# Reading an antibody interface on a RelE/ParE toxin

A proline sits where one of the target's strands gives way to a helix, its rigid ring surrounded by charged neighbours. The target is a type II toxin-antitoxin system RelE/ParE family toxin from Gemmatimonadota, possibly just one domain of it, and the binder is an antibody Fv. Every structure and outcome here is a computed prediction, with no laboratory measurement behind it.

Target: MKQARFQIRYEPEVTGFIAKLAKVPQKQVERDFEKLAGRGLKARPPLTGHIEGPIWELRSKVAGYGLYRIFYYRDGAASFHAFYPYHKKDNRLPNRVRVEVLGRYEQLTGKKP

Starting design: VH: EVKLVESGGGLVKPGGSLKLSCTASGITFRYNYMSWVRQIPEKRLEWVASIYPNGDTYYPDSVKGRFTISRDNVRNILYLQMSSLRSEDTALYYCARNGNLAYWGQGTLVTVSS VL: DIVMTQAAFSNPVTLGTSASISCRSTKSLLLGGLGNNLYWYLQKPGQSPQLLIYQLSIRASGVPDRFSSSGSGTDFTLRISRVEAEDVGVYYCAQFYEYLYTFGGGTKLEIK

Here is the predicted structure of the unmutated complex.
């Protein structure tokens, strides 16, 4: 089944975060967003991972910098909304961050995840 | 409905201080980022502060060191503490919600004059 | 520092015709493959600003499709087809870069 390229909407804290990255991780994150847009609903690990309910993460692993995680959800037939950036060198997603991501989703959509 | 209401504006002398408040109904500030934007009469809009859900704050150089944005997540009140006020700080001060600045209050007027 | 520049007045237009409002930035607003992070706001007389367009081309909820925005890098245009009386006001472009917002000086839409 043929799938149209997805539009990706970005919260300003996502674009602000990407704009301040070092060149190497910045380019990798940009490439991974292009892959996400092109693959749409067919995107899968290791590029993406499921978090809870409608919430997914875009994963950009960069040697020497660790894992960049950018949380997103589907907000239209061919549209994603990237809304929360996260980066630490260790691979764990702290429960505090998970709670923040869920709260931001609810604030943005008016829906519980 | 989300409704943002600013208060605390008034007349103040140069060098003085003033604390603005913004209250909202129907939301919590904990998961929102909030901003203050001012409008100088018959002139441009100027962003002056933002606070993000994680507590990070950002300011333009024009107010950095003089203005402090803060919030009370329990009472859902956003603040702007202004100090070392100058005549060029005279403006209508709006609070705004969301990173796209999609929701604005009605504004509170600050006049800095001798 | 990114400066956003607009003319203070549009060319006057007749109701039902098209209007164009220009905006320029001193630095490219293009963020790699993510596109241009440009905003448009309308402030109607006596009202607070309202968001029209973000991310260059995405209309905010409730904004009719006769509003569109185009451009790239440093030069941007808001186009309003079939101008209505309710479109009167001041139009601001804005950008967001590295957690900082910058607004243009505003362009007043003028109707004949």
């Amino acid at each position: 089944m043929k799938q149209a390229r997805f539009q990706i909407r970005y919260e300003p804290e996502v674009t602000g975060f990407i704009a301040k990255l070092a060149k190497v991780p910045q380019k990798q994150v940009e490439r991974d967003f292009e892959k996400l847009a092109g693959r749409g609903l067919k995107a899968r690990p290791p590029l993406t991972g499921h978090i809870e309910g409608p919430i997914w993460e875009l994963r950009s692993k960069v040697a020497g910098y660790g894992l960049y995680r950018i949380f997103y959800y589907r907000d239209g037939a061919a549209s994603f909304h990237a809304f929360y950036p996260y980066h630490k060198k260790d691979n764990r997603l702290p429960n505090r961050v998970r709670v923040e991501v869920l709260g931001r989703y609810e604030q943005l959509t008016g829906k519980k995840p | 409905e989300v409704k943002l209401v600013e208060s605390g504006g008034g007349l103040v002398k140069p060098g003085g201080s003033l604390k603005l408040s913004c209250t909202a109904s129907g939301i919590t500030f904990r998961y929102n980022y909030m901003s203050w934007v001012r409008q100088i009469p018959e002139k441009r809009l100027e962003w002056v502060a933002s606070i993000y859900p994680n507590g990070d704050t950002y300011y333009p150089d024009s107010v950095k060191g003089r203005f402090t944005i803060s919030r009370d997540n329990v009472r859902n009140i956003l603040y702007l503490q202004m100090s070392s006020l100058r005549s060029e700080d005279t403006a209508l001060y709006y609070c705004a919600r969301n990173g796209n600045l999609a929701y604005w209050g009605q504004g509170t007027l600050v006049t800095v004059s001798s | 520092d990114i400066v956003m520049t607009q003319a203070a007045f549009s060319n006057p237009v007749t109701l039902g015709t098209s209007a164009s409002i220009s905006c320029r930035s001193t630095k490219s607003l293009l963020l790699g493959g993510l596109g241009n992070n440009l905003y448009w706001y309308l402030q109607k007389p006596g009202q607070s600003p309202q968001l029209l367009i973000y991310q260059l081309s995405i209309r905010a909820s409730g904004v009719p499709d006769r509003f569109s925005s185009s451009g790239s890098g440093t030069d941007f245009t808001l186009r309003i087809s079939r101008v209505e009386a309710e479109d009167v006001g001041v139009y601001y472009c804005a950008q967001f870069y590295e957690y900082l917002y910058t607004f243009g000086g505003g362009t007043k839409l003028e109707i004949k």

H: and L: mark the binder's heavy and light chains, each numbered sequentially; unprefixed residues are the target's. Each step alters the best design so far, called the template, and is compared with it.

## Step 1

Problem: How do aspartate in place of H:Ala102, asparagine in place of L:Gly33 and lysine in place of L:Glu98 alter recognition?

Solution: Predicted recognition improves, and this becomes the template. L:Asn33 rests against Glu30, which glycine only grazed. L:Lys98 reaches Ala19 as well as Lys20, perhaps using its hydrocarbon stem despite the like charge. Position H:102 stays out of steady contact, while H:Asn98 gains a hydrogen bond to Gln107. No substitution earns sole credit.

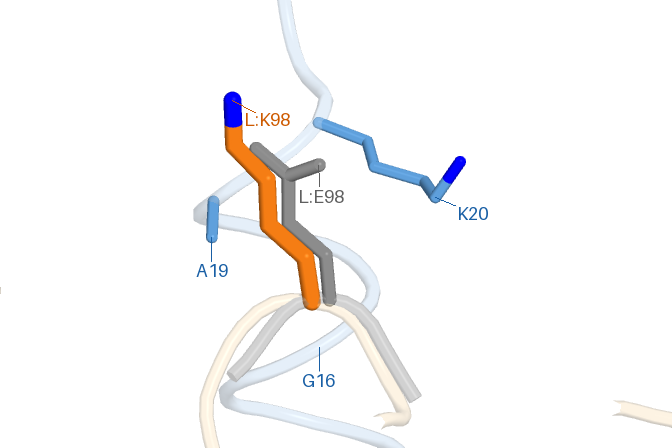
Lysine in place of L:Glu98 near Gly16, Ala19 and Lys20, with the old side chain gray, the new orange and the target blue. These views use one predicted model apiece and draw its polar contacts as dashes; the text follows the consensus of the predictions, so the two can differ.

## Step 2

Problem: Are phenylalanine in place of H:Tyr33 and threonine in place of H:Gly99 a help, a hindrance or neither?

Solution: A large predicted hindrance, leaving no reliable binding geometry. Phenylalanine lacks the hydroxyl with which H:Tyr33 can hydrogen-bond to Glu13, and threonine may crowd Glu11 and Pro12. Either could be responsible.

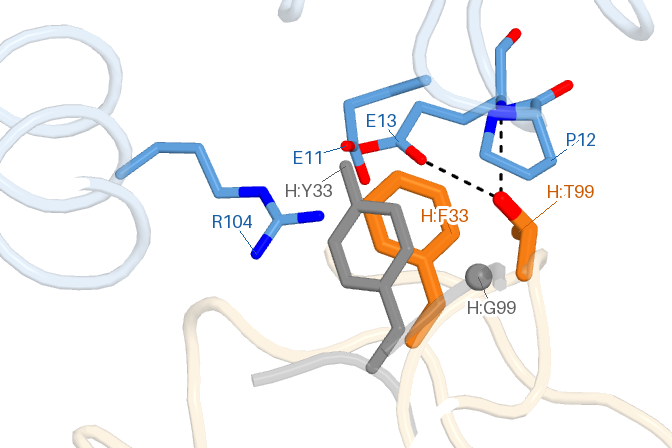
Threonine in place of H:Gly99 and phenylalanine in place of H:Tyr33, with Glu11, Pro12, Glu13 and Arg104.

## Step 3

Problem: Do phenylalanine in place of H:Tyr33, glycine in place of L:Leu31 and leucine in place of L:Phe96 destabilize the association?

Solution: Yes, predicted stability falls steeply, and the pose is again uncertain. Besides the hydroxyl, we remove the leucine covering Thr15, Ile18 and Ala19 and the ring against Pro12, plausibly sacrificing nonpolar burial.

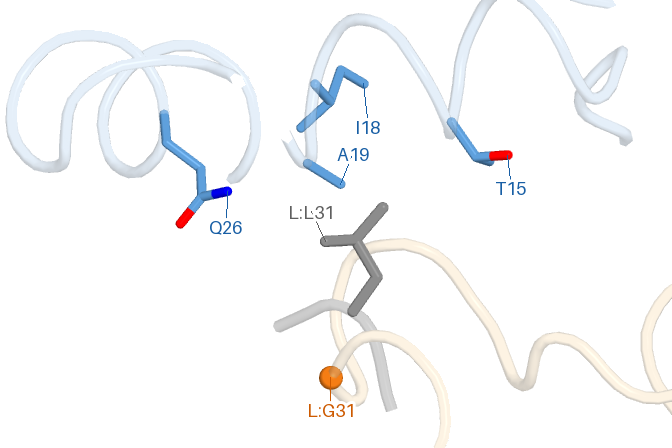
Glycine in place of L:Leu31, overlaid on the template's pose, with Thr15, Ile18, Ala19 and Gln26.

## Step 4

Problem: Would you keep or drop leucine in place of H:Tyr52?

Solution: Keep it as the template; predicted binding improves. In this CDR-H2 position, leucine only brushes Glu13, which tyrosine lay against. H:Pro53 now meets Glu13 and Arg104, and H:Tyr31 reaches Glu100, although H:Tyr33 leaves Arg104 and H:Asn98 releases Gln107. The smaller side chain may let its neighbours settle.

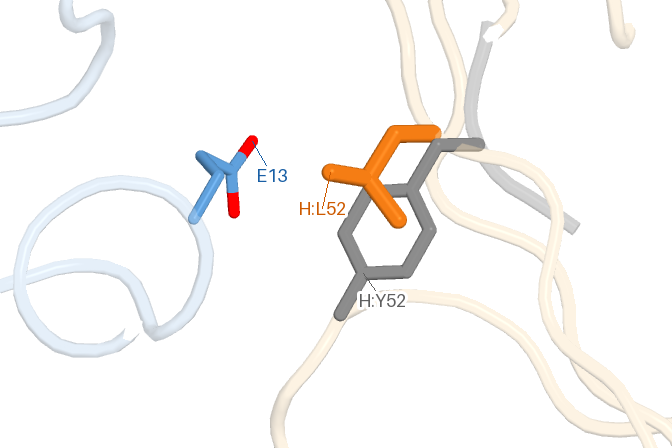
Leucine in place of H:Tyr52, beside Glu13.

## Step 5

Problem: How does tyrosine in place of H:Asn98 alter recognition?

Solution: Predicted recognition worsens sharply. This CDR-H3 asparagine hydrogen-bonds to Arg104, whereas tyrosine finds no lasting partner, and H:Pro53 loses Glu13 and Arg104. A compact amide apparently fits where a bulky ring cannot.

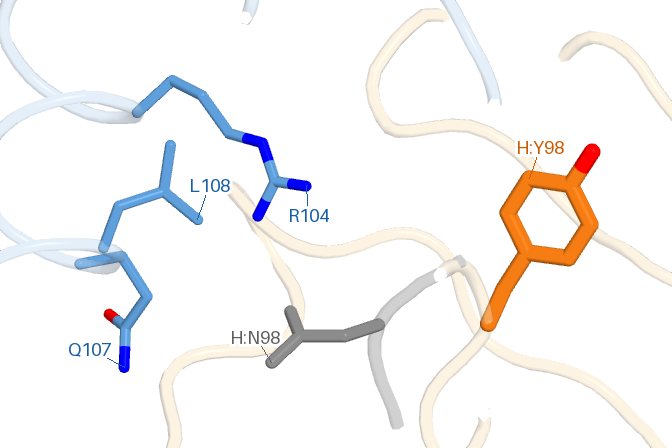
Tyrosine in place of H:Asn98, with Arg104, Gln107 and Leu108.

## Step 6

Problem: What is your verdict on isoleucine in place of H:Phe29 and serine in place of L:Gly32?

Solution: A predicted help, and our new template. Serine's hydroxyl hydrogen-bonds to Glu30, which glycine scarcely reached. Neither residue at H:29 holds the target, but neighbouring H:Thr28 gains a hydrogen bond to Gln107. L:Leu34 picks up Ile18 as L:Leu31 lets it go. Either substitution may contribute.

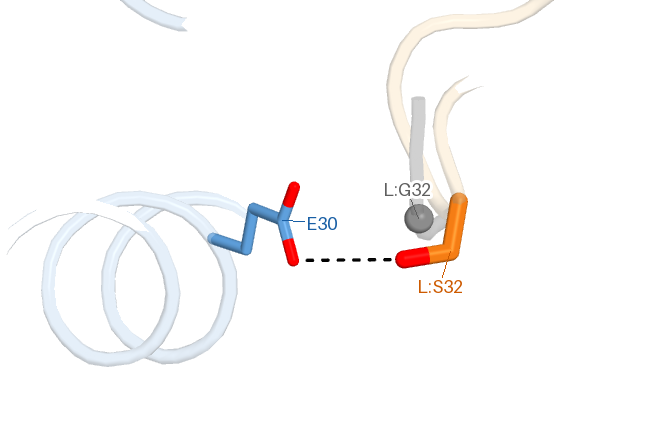
Serine in place of L:Gly32, beside Glu30.

## Step 7

Problem: Do arginine in place of H:Pro53, arginine in place of L:Ile58 and histidine in place of L:Tyr99 destabilize the association?

Solution: Yes, greatly, in the prediction. H:Arg53 forms a salt bridge with Glu13 but approaches positively charged Arg104. L:Arg58 lies against Arg9, as isoleucine did. Histidine loses tyrosine's hydrogen bonds to the backbone of Glu13 and Phe17, a cost the salt bridge may not repay.

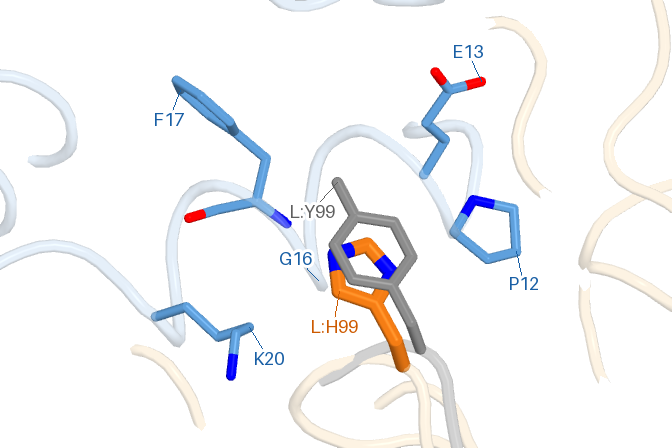
Histidine in place of L:Tyr99, with Glu13, Gly16, Phe17 and Lys20.

## Step 8

Problem: Would you keep serine in place of H:Thr28 together with valine in place of L:Ile58?

Solution: Either way; predicted binding hardly shifts, so the template stays. Serine loses threonine's side-chain hydrogen bond to Gln107 but retains the backbone one, and the shorter valine withdraws from Arg9. Both lost contacts seem dispensable.

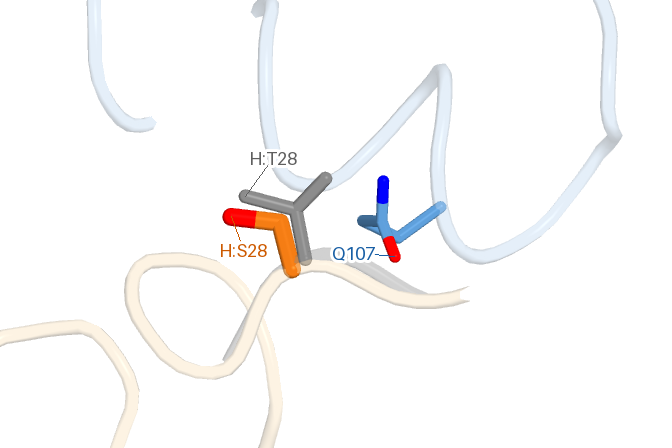
Serine in place of H:Thr28, beside Gln107.

## Step 9

Problem: How do glutamate in place of L:Tyr54 and isoleucine in place of L:Phe96 alter recognition?

Solution: Predicted recognition is essentially unchanged, and the template stands. The framework glutamate forms a salt bridge with Arg9, which tyrosine only skimmed. Isoleucine keeps Pro12 but loses Gly16, and L:Asn37 releases Thr15. Gains and losses may cancel.

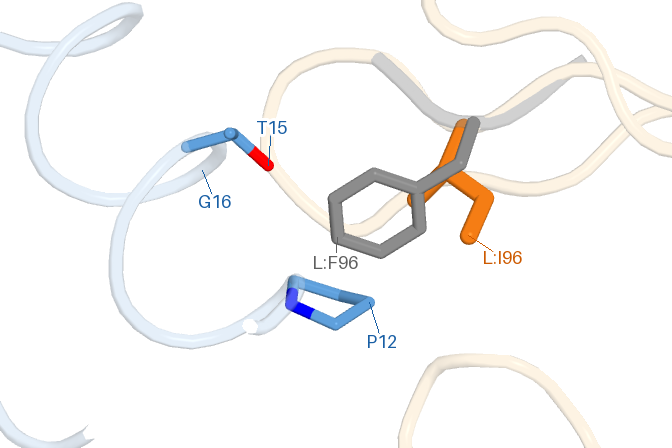
Isoleucine in place of L:Phe96, with Pro12, Thr15 and Gly16.

## Step 10

Problem: Do aspartate in place of L:Lys98 and lysine in place of L:Tyr99 help or hinder?

Solution: They are a major predicted hindrance. Aspartate pairs with Lys20 but gives up Ala19, and L:Lys99 has no steady contact. Gly16, lacking a side chain, leaves a flat patch on the helix that probably suits a ring better than a flexible, charged chain.

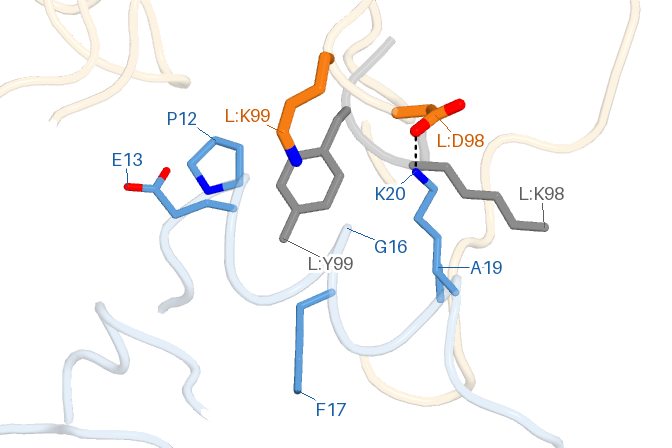
Lysine in place of L:Tyr99 and aspartate in place of L:Lys98, with Glu13, Gly16, Phe17, Ala19 and Lys20.

## Step 11

Problem: Do phenylalanine in place of H:Tyr33, isoleucine in place of L:Leu31 and histidine in place of L:Tyr39 destabilize the association?

Solution: Yes, predicted stability drops a long way. Phenylalanine keeps Glu13 but loses Pro12, isoleucine leaves Ala19, and position L:39 remains marginal. Every variant with H:Phe33 fares badly, which casts suspicion on it, though it never appears alone.

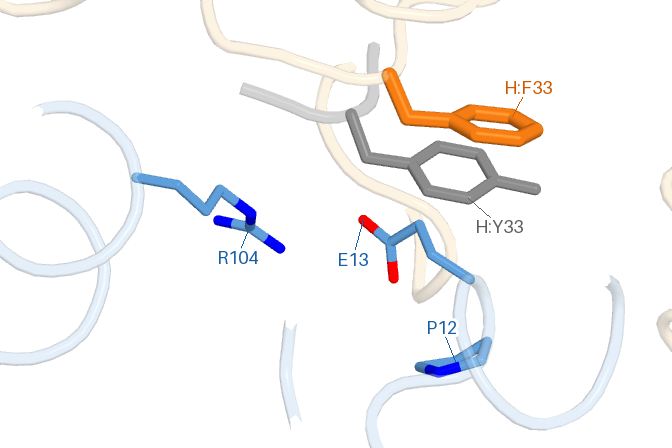
Phenylalanine in place of H:Tyr33, with Pro12, Glu13 and Arg104.

## Step 12

Problem: Would you keep histidine in place of H:Asn54 together with glycine in place of L:Tyr99?

Solution: Drop them; predicted binding suffers heavily. Either residue at H:54 merely brushes Tyr84 and Glu100. Glycine abandons tyrosine's packing and backbone hydrogen bonds along the helix, making it the likelier cause.

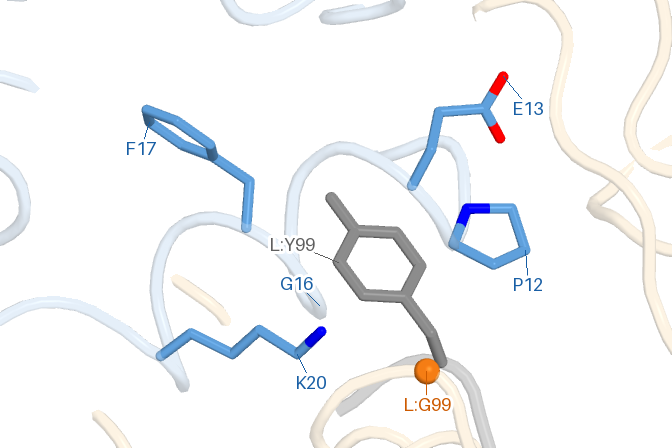
Glycine in place of L:Tyr99, with Glu13, Gly16, Phe17 and Lys20.

## Step 13

Problem: How do serine in place of H:Thr28, threonine in place of L:Leu31 and asparagine in place of L:Ser32 alter recognition?

Solution: Predicted recognition stays about level, so we retain the template. The backbone bond to Gln107 survives, while the CDR-L1 contacts with Ala19 and Glu30 disappear. The tolerance suggests that even the L:Ser32 hydrogen bond is optional.

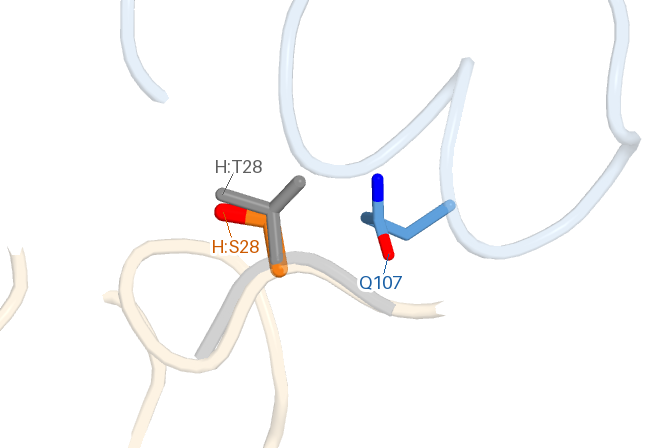
Serine in place of H:Thr28, next to Gln107.

## Step 14

Problem: Is leucine in place of H:Thr28 a help or a hindrance?

Solution: Neither, by the prediction, and the template stays. Leucine trades the hydroxyl's hydrogen bond for packing against Gln107. Threonine, serine and leucine all keep the backbone bond, which may explain this position's flexibility.

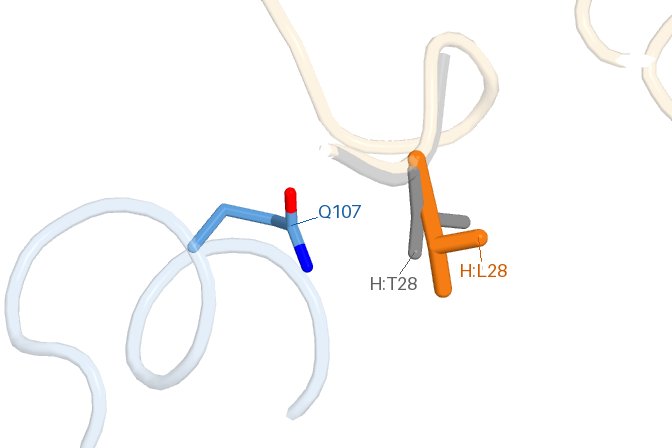
Leucine in place of H:Thr28, beside Gln107.

## Step 15

Problem: Do arginine in place of H:Tyr31, aspartate in place of L:Leu31 and isoleucine in place of L:Asn33 destabilize the association?

Solution: Yes, predicted stability declines. Arginine gains a salt bridge with Glu106 but forfeits the ring's contact with Val99 and Glu100. Aspartate leaves Ala19, and isoleucine shifts from Glu34 to Tyr10 and Glu30. Lost packing may outweigh the new charge pair.

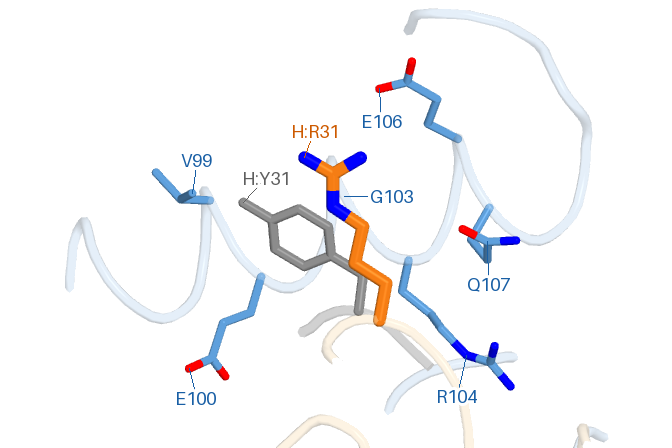
Arginine in place of H:Tyr31, with Val99, Glu100, Gly103, Arg104, Glu106 and Gln107.

## Step 16

Problem: Would you keep histidine in place of H:Tyr33 together with tyrosine in place of L:Leu31?

Solution: Drop them; predicted binding weakens. Histidine hydrogen-bonds to Glu13 but no longer covers Pro12, and L:Tyr31 loses Ala19, just grazing Thr15. A polar group at H:33 may be insufficient without tyrosine's reach, though the other substitution could share the blame.

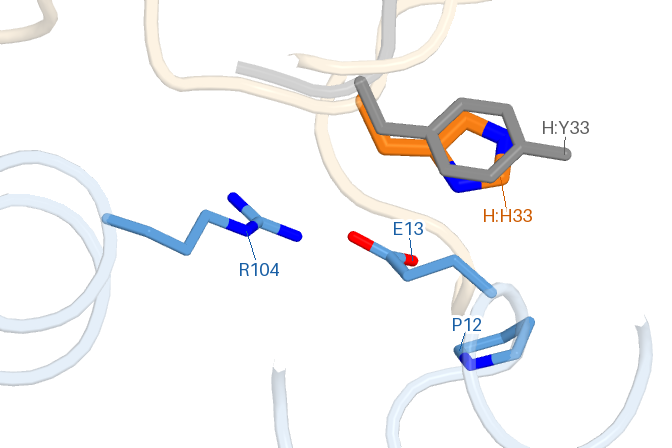
Histidine in place of H:Tyr33, with Pro12, Glu13 and Arg104.

## Step 17

Problem: How do asparagine in place of H:Tyr31 and phenylalanine in place of H:Pro53 alter recognition?

Solution: Predicted recognition worsens drastically. Asparagine keeps the backbone bond to Arg104 and touches Gln107, but uncovers Val99, Glu100 and Gly103. Phenylalanine meets Glu13 and Tyr84 instead of proline's partner, Arg104. Both plausibly loosen the hold on that helix.

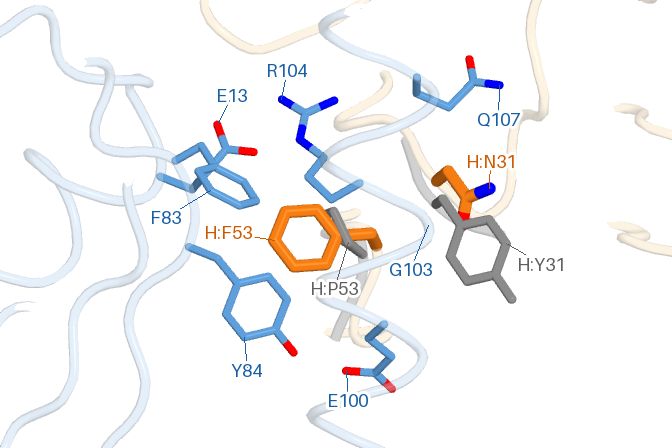
Asparagine in place of H:Tyr31 and phenylalanine in place of H:Pro53, with Glu13, Tyr84, Glu100, Gly103 and Arg104.

## What the predictions favor

The best design is the template from step 6, carrying H:Ile29, H:Leu52, H:Asp102, L:Ser32, L:Asn33 and L:Lys98. Its modelled interface is confident, and its predicted binding far exceeds the starting design's.

Final design: VH: EVKLVESGGGLVKPGGSLKLSCTASGITIRYNYMSWVRQIPEKRLEWVASILPNGDTYYPDSVKGRFTISRDNVRNILYLQMSSLRSEDTALYYCARNGNLDYWGQGTLVTVSS VL: DIVMTQAAFSNPVTLGTSASISCRSTKSLLLSNLGNNLYWYLQKPGQSPQLLIYQLSIRASGVPDRFSSSGSGTDFTLRISRVEAEDVGVYYCAQFYKYLYTFGGGTKLEIK

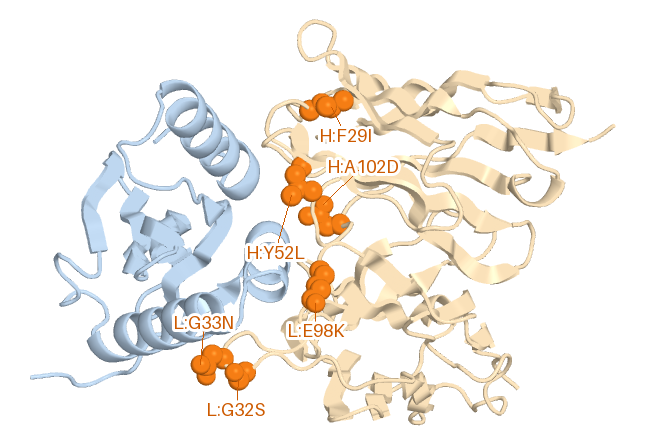
The final complex, with the target pale blue, the binder pale orange and side chains that differ from the start as orange spheres.

The predictions favor tyrosines against the target's helices: L:Tyr99 over Gly16, bonding to the backbone of Glu13 and Phe17; H:Tyr33 at Pro12 and Glu13; and H:Tyr31 over Gly103. That evidence comes from combined substitutions, as does the case for H:Pro53 against Arg104. Single substitutions support a small amide at H:98, bonding to Arg104, and leucine over tyrosine at H:52.

Position H:28 accepts varied side chains while its backbone holds Gln107, and L:31, L:32, L:58 and L:96 tolerate some modest changes. The models argue against bulk at H:53 or H:98, against replacing those tyrosines, and against trading a well-seated ring for a salt bridge.